# Reworking a nanobody against a response regulator receiver protein

The surface this nanobody is modelled to cover consists of a short loop and parts of the helices around it, with acidic, basic and hydrophobic side chains lying close together. It belongs to a response regulator receiver protein from Alphaproteobacteria, and the sequence used may be a single domain of that protein.

Target sequence: MGRALRIAVVVEDDRAVRDLAAAILEETDLQVVEVESGEEALYHLKQHAEEVELVFTDVRLPCLFDGVDLARAISTRWPWIKVVVTSGAPGDRLNHLPTSATYLPKPWSALDVLIAAERAGQAL

Starting nanobody: QVQLVESGGGLVQPGRSLRLSCAASGYTDIDDVMAWYRQAPGKQRELVASIDSDGYANYADSVKGRFTISRDNGKNTVYLQMNSLKPEDTAVYYCNVRIDDYWGQGTQVTVSS

Co-folded model of the target and the binder:
Amino acid sequence: MGRALRIAVVVEDDRAVRDLAAAILEETDLQVVEVESGEEALYHLKQHAEEVELVFTDVRLPCLFDGVDLARAISTRWPWIKVVVTSGAPGDRLNHLPTSATYLPKPWSALDVLIAAERAGQAL
Amino acid sequence: QVQLVESGGGLVQPGRSLRLSCAASGYTDIDDVMAWYRQAPGKQRELVASIDSDGYANYADSVKGRFTISRDNGKNTVYLQMNSLKPEDTAVYYCNVRIDDYWGQGTQVTVSS
Repeated sequence: MGRALRIAVVVEDDRAVRDLAAAILEETDLQVVEVESGEEALYHLKQHAEEVELVFTDVRLPCLFDGVDLARAISTRWPWIKVVVTSGAPGDRLNHLPTSATYLPKPWSALDVLIAAERAGQAL
Repeated sequence: QVQLVESGGGLVQPGRSLRLSCAASGYTDIDDVMAWYRQAPGKQRELVASIDSDGYANYADSVKGRFTISRDNGKNTVYLQMNSLKPEDTAVYYCNVRIDDYWGQGTQVTVSS
């Protein structure tokens, strides 16, 4: 069997939200990698992007590199990766999301997450 | 080869202003996020400000309202306008490109009477 790994990267600095998003996505066939910052996400992607199918990221991240910055980097460098961006209060940053990214407002349910992940996989 | 060269540092009195520049050469990824960090003697390097290719800026709380980051994509240059300088702003200031992780050598800023 030669099935490639299918990874979802969850990028969230709040542990409770990170654990919840990861638990929801683990109900799919994806293996979940959890990171706490956009920098950690980039580090993983630079080494493993061929195995990554989805990035699920909060807009607000530490270290002044936010989820919109991450989504833009992904859309340019790894355009096959699906991106879901979530926030409770995104402000003007949503205007800078790439058109390929899917926005999911907080609060969300498990179904909301799964629908958003499915929509990120479809052409708009 | 990518090089980042900072300039504009110096010795100034409290309450005065400085403008730092960072010129990038050999760098072709105009979509990168550019940032300024600083490191005071005996302290860890801290992120001061960042700016994306569209000009959207973020700031550390300690500098909000006093510092302004800007960029000129035509010149591959990022700027940090530092107003109302305080002695605690004394540090070596470093330019960084966030995604590809290149660093300059730094420029000293000293705020003292």

All structures and effects on binding described here are inferred by computation, not observed in experiments. Residues are numbered sequentially along each chain, not by an antibody numbering scheme.

On the target, the loop runs through C63, L64, F65 and D66, and the helices contribute E39, L42, K46, D69, R72, A73, T76, R77, R93 and H96. Each step mutates the current lead, meaning the best design so far, and is compared with it. The first lead is the starting nanobody, which has no reliably predicted position on the target.

## Step 1: Y56F

The predicted effect of Y56F on binding is unfavorable. The mutation removes the hydroxyl from a tyrosine in the binder's CDR2 and keeps the aromatic ring. Neither version settles into a trustworthy pose, so there are no contacts to explain the difference. Y56 stays.

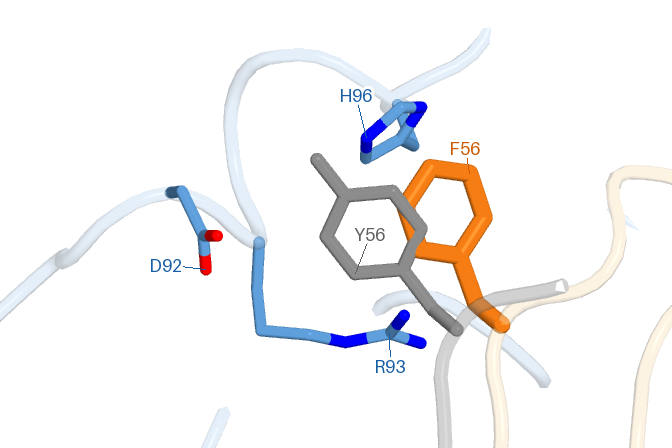
Y56F near target D92, R93 and H96, with the old side chain in gray, the new one in orange and target residues in blue. These views use one predicted model apiece and draw its polar contacts as dashes; some don't hold up in repeat predictions, and the text doesn't count them.

## Step 2: D54E and N58K

With D54E and N58K together in CDR2, binding is expected to increase greatly over the current lead. The binder now takes up a defined pose. Its E54 lies against target R72, forms a salt bridge with it and hydrogen-bonds to H96. Its K58 rests on target L64 and D66 and forms salt bridges with D66 and D69, although it also sits near the positive R93.

Both new side chains are longer than the old ones and reach an opposite charge, which plausibly anchors the loop. Their shares of the gain cannot be separated. The double mutant becomes the current lead.

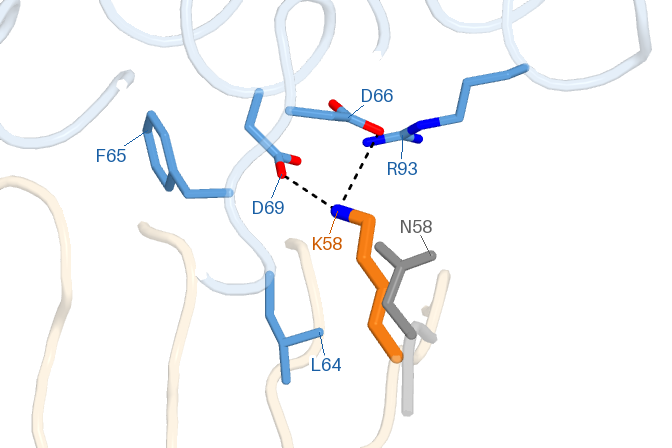
N58K with target L64, F65, D66, D69 and R93.

## Step 3: D52Y

With D52Y in place, the model has the target engaged far worse than by the current lead. In CDR2, D52 forms a salt bridge with target R93 while lying close to the similarly charged D69. Tyrosine would remove that repulsion, but it also gives up the salt bridge and adds a bulky ring, and the variant has no dependable pose. Lost charge, crowding or both could be responsible. D52 is kept.

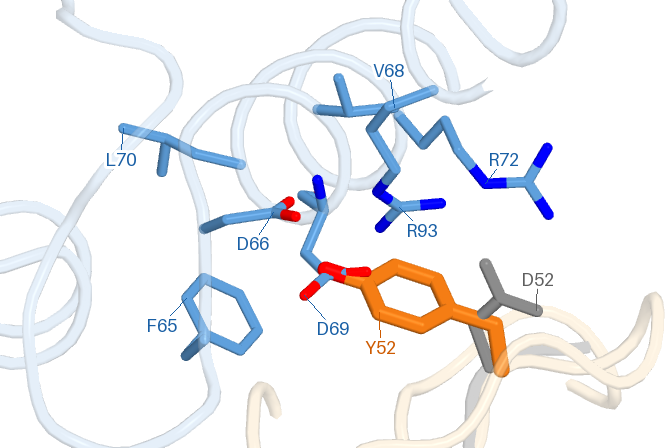
D52Y, laid onto the earlier design's pose, with target F65, D66, V68, D69, L70, R72 and R93.

## Step 4: K58H and Y59L

The CDR2 pair K58H and Y59L is worth a look, because it is predicted to impair binding severely. H58 no longer has lysine's salt bridges to target D66 and D69, and instead packs against R93 and hydrogen-bonds to it. Y59 only grazed target L64, and L59 makes no lasting contact.

The whole binder shifts. Its D52 pairs with target R72 and its Y56 lies against R72 and H96, but V33 leaves target F65 and D69, and framework L47 leaves C63. Histidine is shorter than lysine and mostly uncharged, so losing the hold on the acidic residues is a likely cause, though Y59L may contribute. Neither mutation is carried forward.

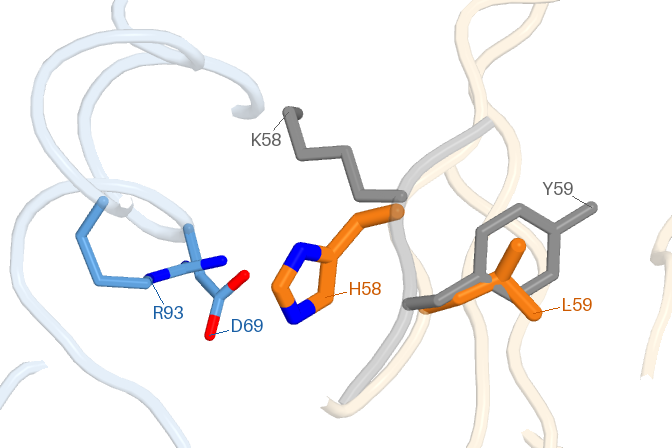
K58H and Y59L, with the old binder laid onto the new pose, near target D69 and R93.

## Step 5: V33H

In predicted binding, V33H makes the binder far inferior to the current lead. V33, in CDR1, packs against target F65 and D69. Histidine keeps that packing and even adds a hydrogen bond to D69.

The cost appears elsewhere in the binder: S50 loses its hydrogen bond to the backbone of target L64, D52 loses its salt bridge with R93, and K58 no longer packs on D66. The larger ring seems to displace CDR2, a reminder to judge a new bond together with what it disturbs. V33 remains.

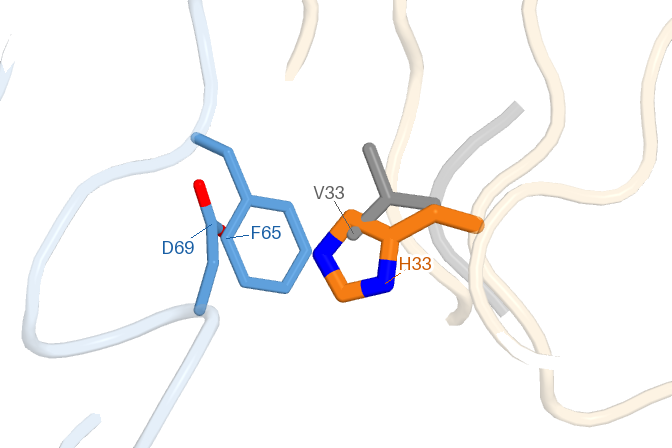
V33H with target F65 and D69.

## Step 6: R98K

Once R98K is made, the modelled interaction with the target is weakened. R98, in CDR3, forms a salt bridge with target E39, packs on F65 and hydrogen-bonds to the backbone of C63 and L64. Lysine keeps the salt bridge and the packing but loses the backbone bonds.

Arginine's broad guanidinium group can donate hydrogen bonds to several partners at once, which lysine's amine apparently cannot match here. The lead keeps R98.

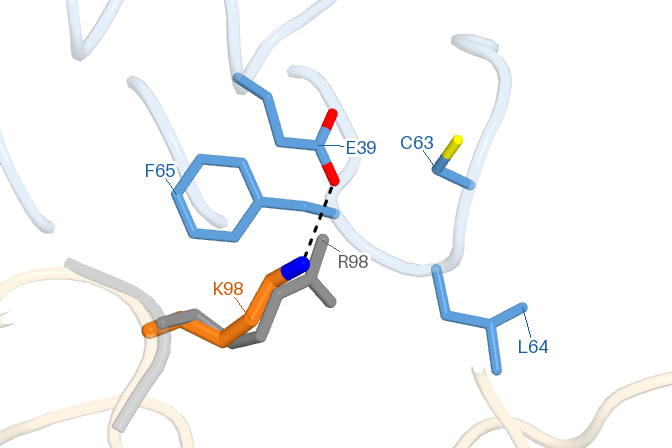
R98K with target E39, C63, L64 and F65.

## Step 7: E54Y

The computed effect of E54Y on binding is favorable. Glutamate at this CDR2 position had a salt bridge with target R72 and a hydrogen bond to H96. Tyrosine gives those up, but hydrogen-bonds to R72 and packs against both R72 and H96. Meanwhile the binder's D31, in CDR1, gains a salt bridge with R72.

An aromatic ring suits the flat faces of arginine and histidine, and the gain may come from adding that packing while D31 takes over the charge pairing. The Y54 variant becomes the current lead.

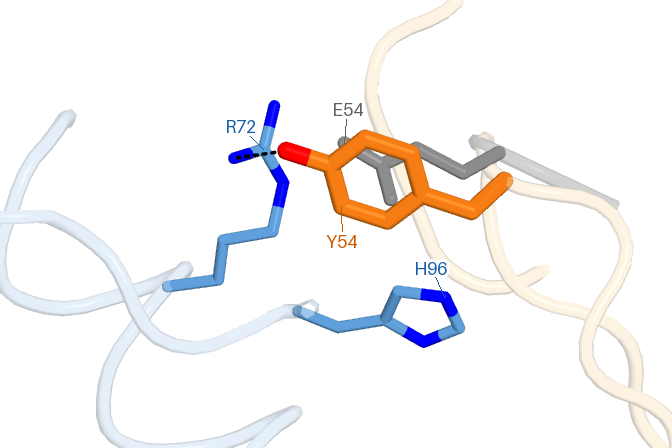
E54Y with target R72 and H96.

## Step 8: R98T

With R98T, binding is expected to fall far below that of the current lead. Threonine still touches target F65, but has neither the salt bridge to E39 nor the bonds to the backbone of C63 and L64.

The losses spread. Binder D32 parts from target R77, L47 from C63, and S50 from the L64 backbone, while K58 picks up a hydrogen bond to that backbone. A short, branched side chain probably leaves too much of arginine's space empty to hold the surrounding interface in place. R98 stays.

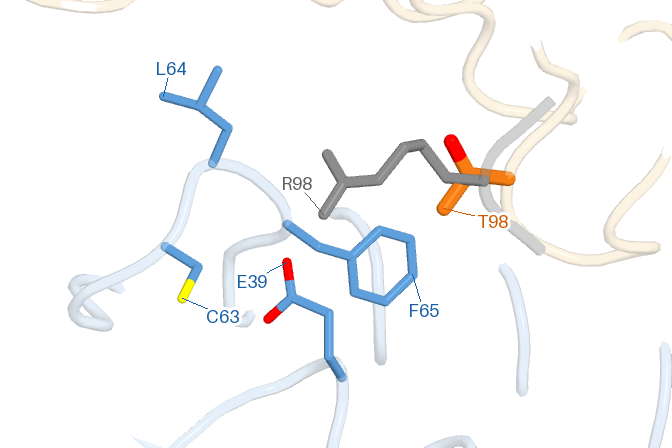
R98T with target E39, C63, L64 and F65.

## Step 9: Y59R and D101W

With Y59R and D101W in place, the target is predicted to be engaged about as well as by the current lead. In CDR2, R59 only brushes target L64, as the tyrosine did. In CDR3, D101 lightly touched target K46, and W101 lightly touches E39 and K46.

Such drastic substitutions with so little effect suggest that both positions lie at the rim of the interface, although opposing effects could have cancelled. The lead is unchanged.

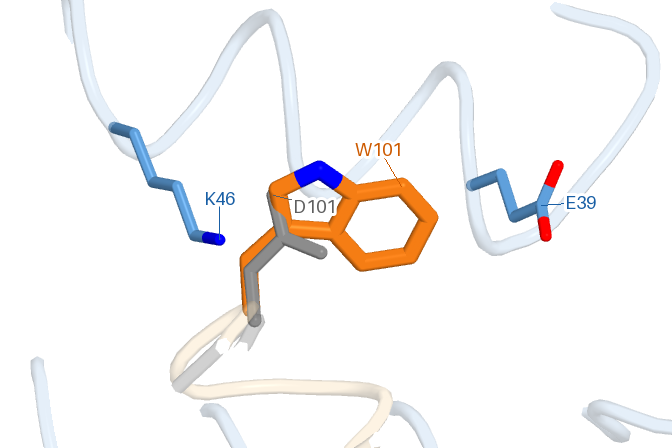
D101W with target E39 and K46.

## Step 10: K58R

K58R deserves a look, because it is predicted to improve binding. Like lysine, arginine at this CDR2 position forms salt bridges with target D66 and D69, packs on L64 and lies near the positive R93. It no longer packs on D66, but adds a hydrogen bond to the L64 backbone.

The guanidinium group appears able to serve the acidic side chains and the backbone together, much as it does at binder position 98. The R58 variant becomes the current lead.

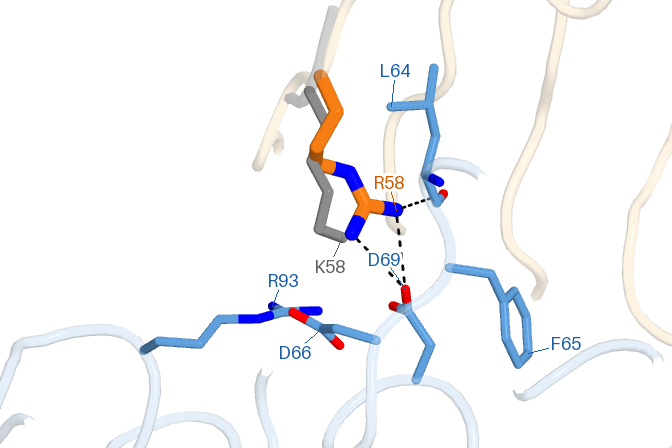
K58R with target L64, F65, D66, D69 and R93.

## Step 11: R98M

In terms of computed binding, R98M makes the binder inferior to the current lead. Methionine preserves the packing on target F65, but loses the salt bridge to E39 and the hydrogen bonds to the C63 and L64 backbone.

Methionine and lysine each bring a more moderate loss than threonine, which suggests that a long side chain does part of the job. Of the residues tried, only arginine also bonds to the backbone, and it is retained.

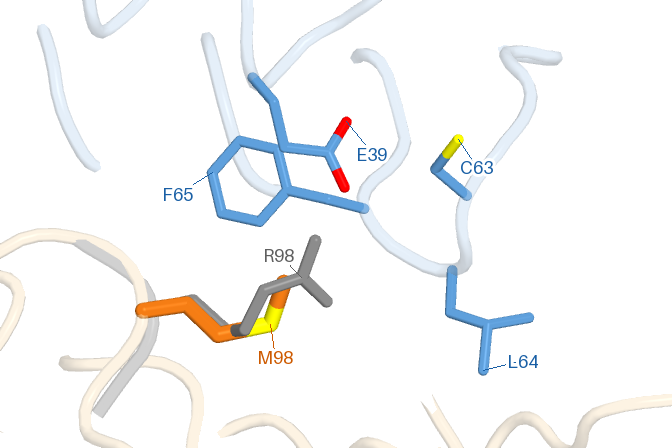
R98M with target E39, C63, L64 and F65.

## Step 12: R58A

Once R58A is made, the predicted interaction is badly undermined. Alanine still touches target L64, but the hydrogen bond to its backbone and the salt bridges with D66 and D69 are gone. The unfavorable closeness to target R93 disappears too, so the attractions evidently outweigh that repulsion. R58 is kept.

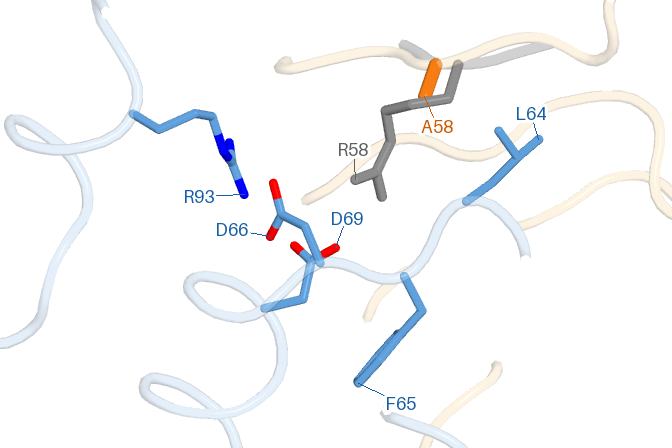
R58A with target L64, F65, D66, D69 and R93.

## Step 13: R58F

The modelled effect of R58F on binding is strongly unfavorable. Arginine's contacts with target L64, D66 and D69 give way to a complex with no reliable pose. Phenylalanine offers bulk, but neither a positive charge nor a hydrogen-bond donor, so size alone seems no substitute beside these aspartates. The lead keeps R58.

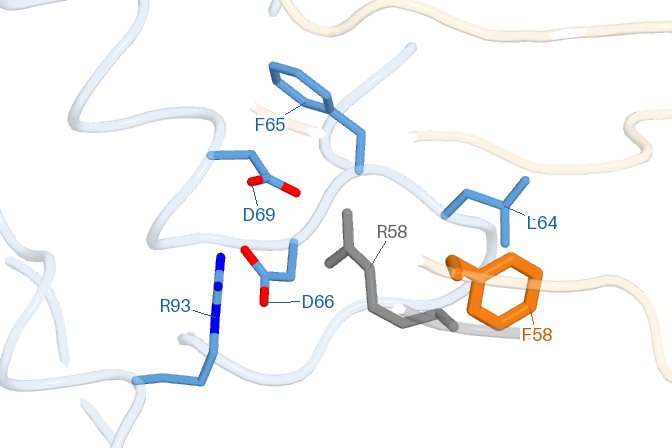
R58F with target L64, F65, D66, D69 and R93.

## Step 14: D52E and Y59F

With D52E and Y59F in CDR2, binding is expected to drop sharply from the current lead. E52 retains the salt bridge with target R93, but now presses on D69 and lies near the negative charge of D66 as well. Binder Y54 trades its hydrogen bond to target R72 for one to R93. F59 skims target L64, just as the tyrosine did.

The longer acid probably pushes its charge too far toward the target's aspartates. That makes D52E the likelier cause, although it is not tested alone. Both mutations are dropped.

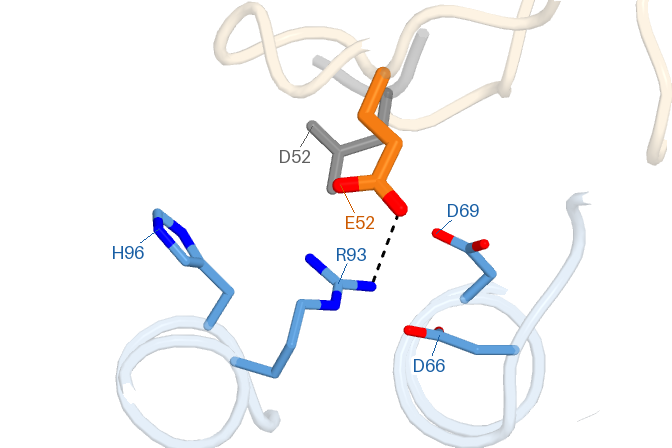
D52E with target D66, D69, R93 and H96.

## Step 15: D32T and R58K

With D32T and R58K in place, the target is predicted to be engaged far worse than by the current lead. In CDR1, D32 had a salt bridge with target R77, whereas T32 finds no steady partner. K58 keeps the salt bridges with target D66 and D69 but lacks arginine's hydrogen bond to the L64 backbone.

R58K reverses step 10, so some loss is expected from it alone. The larger drop here suggests that removing the charge of D32 adds to the cost. Neither mutation is kept.

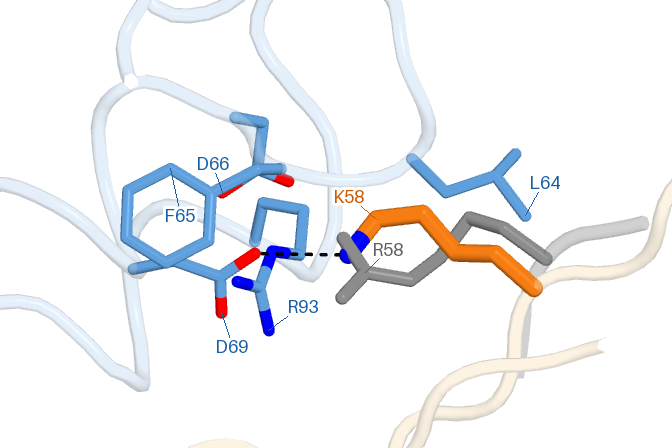
R58K with target L64, F65, D66, D69 and R93.

## Step 16: S50G

S50G merits a look, because in the model it impairs binding greatly. The hydroxyl of S50, in CDR2, hydrogen-bonds to the backbone of target L64, while glycine hardly reaches that residue. Binder D32 also loses target R77, L47 loses C63, and R98 loses its bond to the C63 backbone.

This small side chain seems to help seat the target's loop against the binder, and glycine's extra flexibility may also play a part. S50 stays.

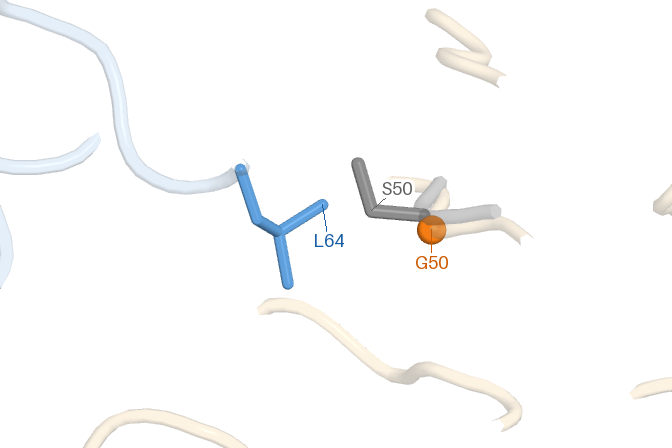
S50G with target L64.

## Step 17: S50Y

In predicted binding, S50Y leaves the binder far inferior to the current lead. Serine's hydrogen bond to the backbone of target L64 is replaced by no identifiable contact, since the variant cannot be placed with confidence. Tyrosine has a hydroxyl too, but carries it at the end of a large ring that probably does not fit here. S50 is retained.

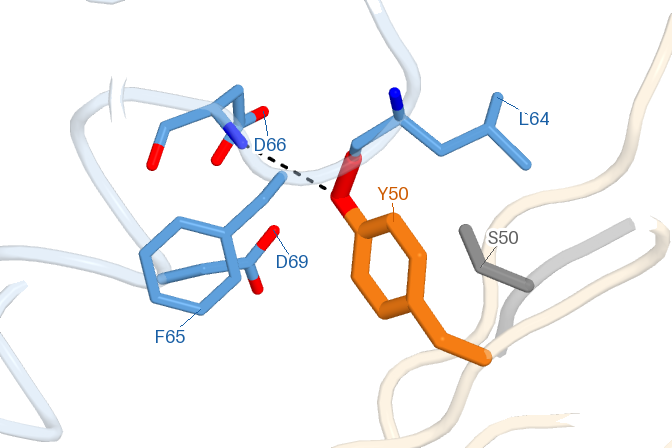
S50Y with target L64, F65, D66 and D69.

## The resulting design

The best design overall is the lead from step 10. It differs from the start by D54Y and N58R, reached by way of E54 and K58. It is predicted to bind far better than the starting nanobody, and its interface is modelled with confidence.

Final nanobody: QVQLVESGGGLVQPGRSLRLSCAASGYTDIDDVMAWYRQAPGKQRELVASIDSYGYARYADSVKGRFTISRDNGKNTVYLQMNSLKPEDTAVYYCNVRIDDYWGQGTQVTVSS

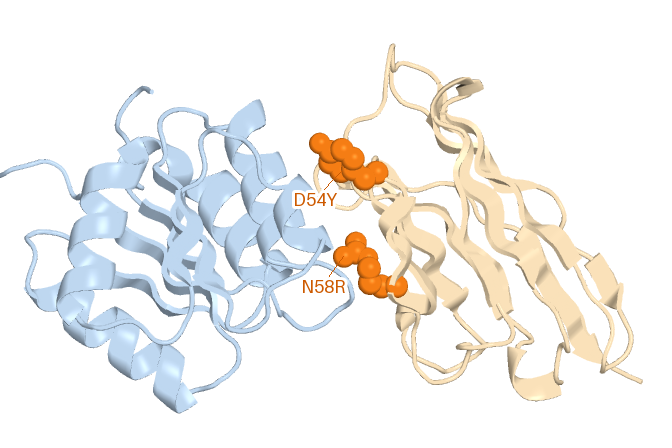
The whole final complex, with the target in pale blue, the binder in pale orange and the side chains that differ from the start as orange spheres.

## What this target wants from a binder

The predictions favor a binder that grips the target's C63–D66 loop through both backbone and side chains. Arginine is preferred at binder positions 58 and 98, where it combines backbone hydrogen bonds with salt bridges, to target D66 and D69 from position 58 and to E39 from position 98. Between these anchors, the models favor a small hydroxyl at position 50 and a compact hydrophobic residue at 33, with framework L47 resting on target C63 and L64.

The target's basic residues are met by short acids and aromatic rings. Binder D31 pairs with target R72, D32 and D100 with R77, and D52 with R93. Tyrosine is favored at 54, against target R72 and H96, while Y56 lies on R93. Binder S53 hydrogen-bonds to target R72, and I99 packs against L42, F65, A73 and R77 while its backbone bonds to K46, though neither position is varied here.

The predictions argue against replacing either arginine, even with lysine, against bulky rings at 33, 50 or 52, and against glycine at 50. They also suggest, less directly, avoiding a longer acid at 52 or the loss of charge at 32. Positions 59 and 101 appear to contribute little to the interface.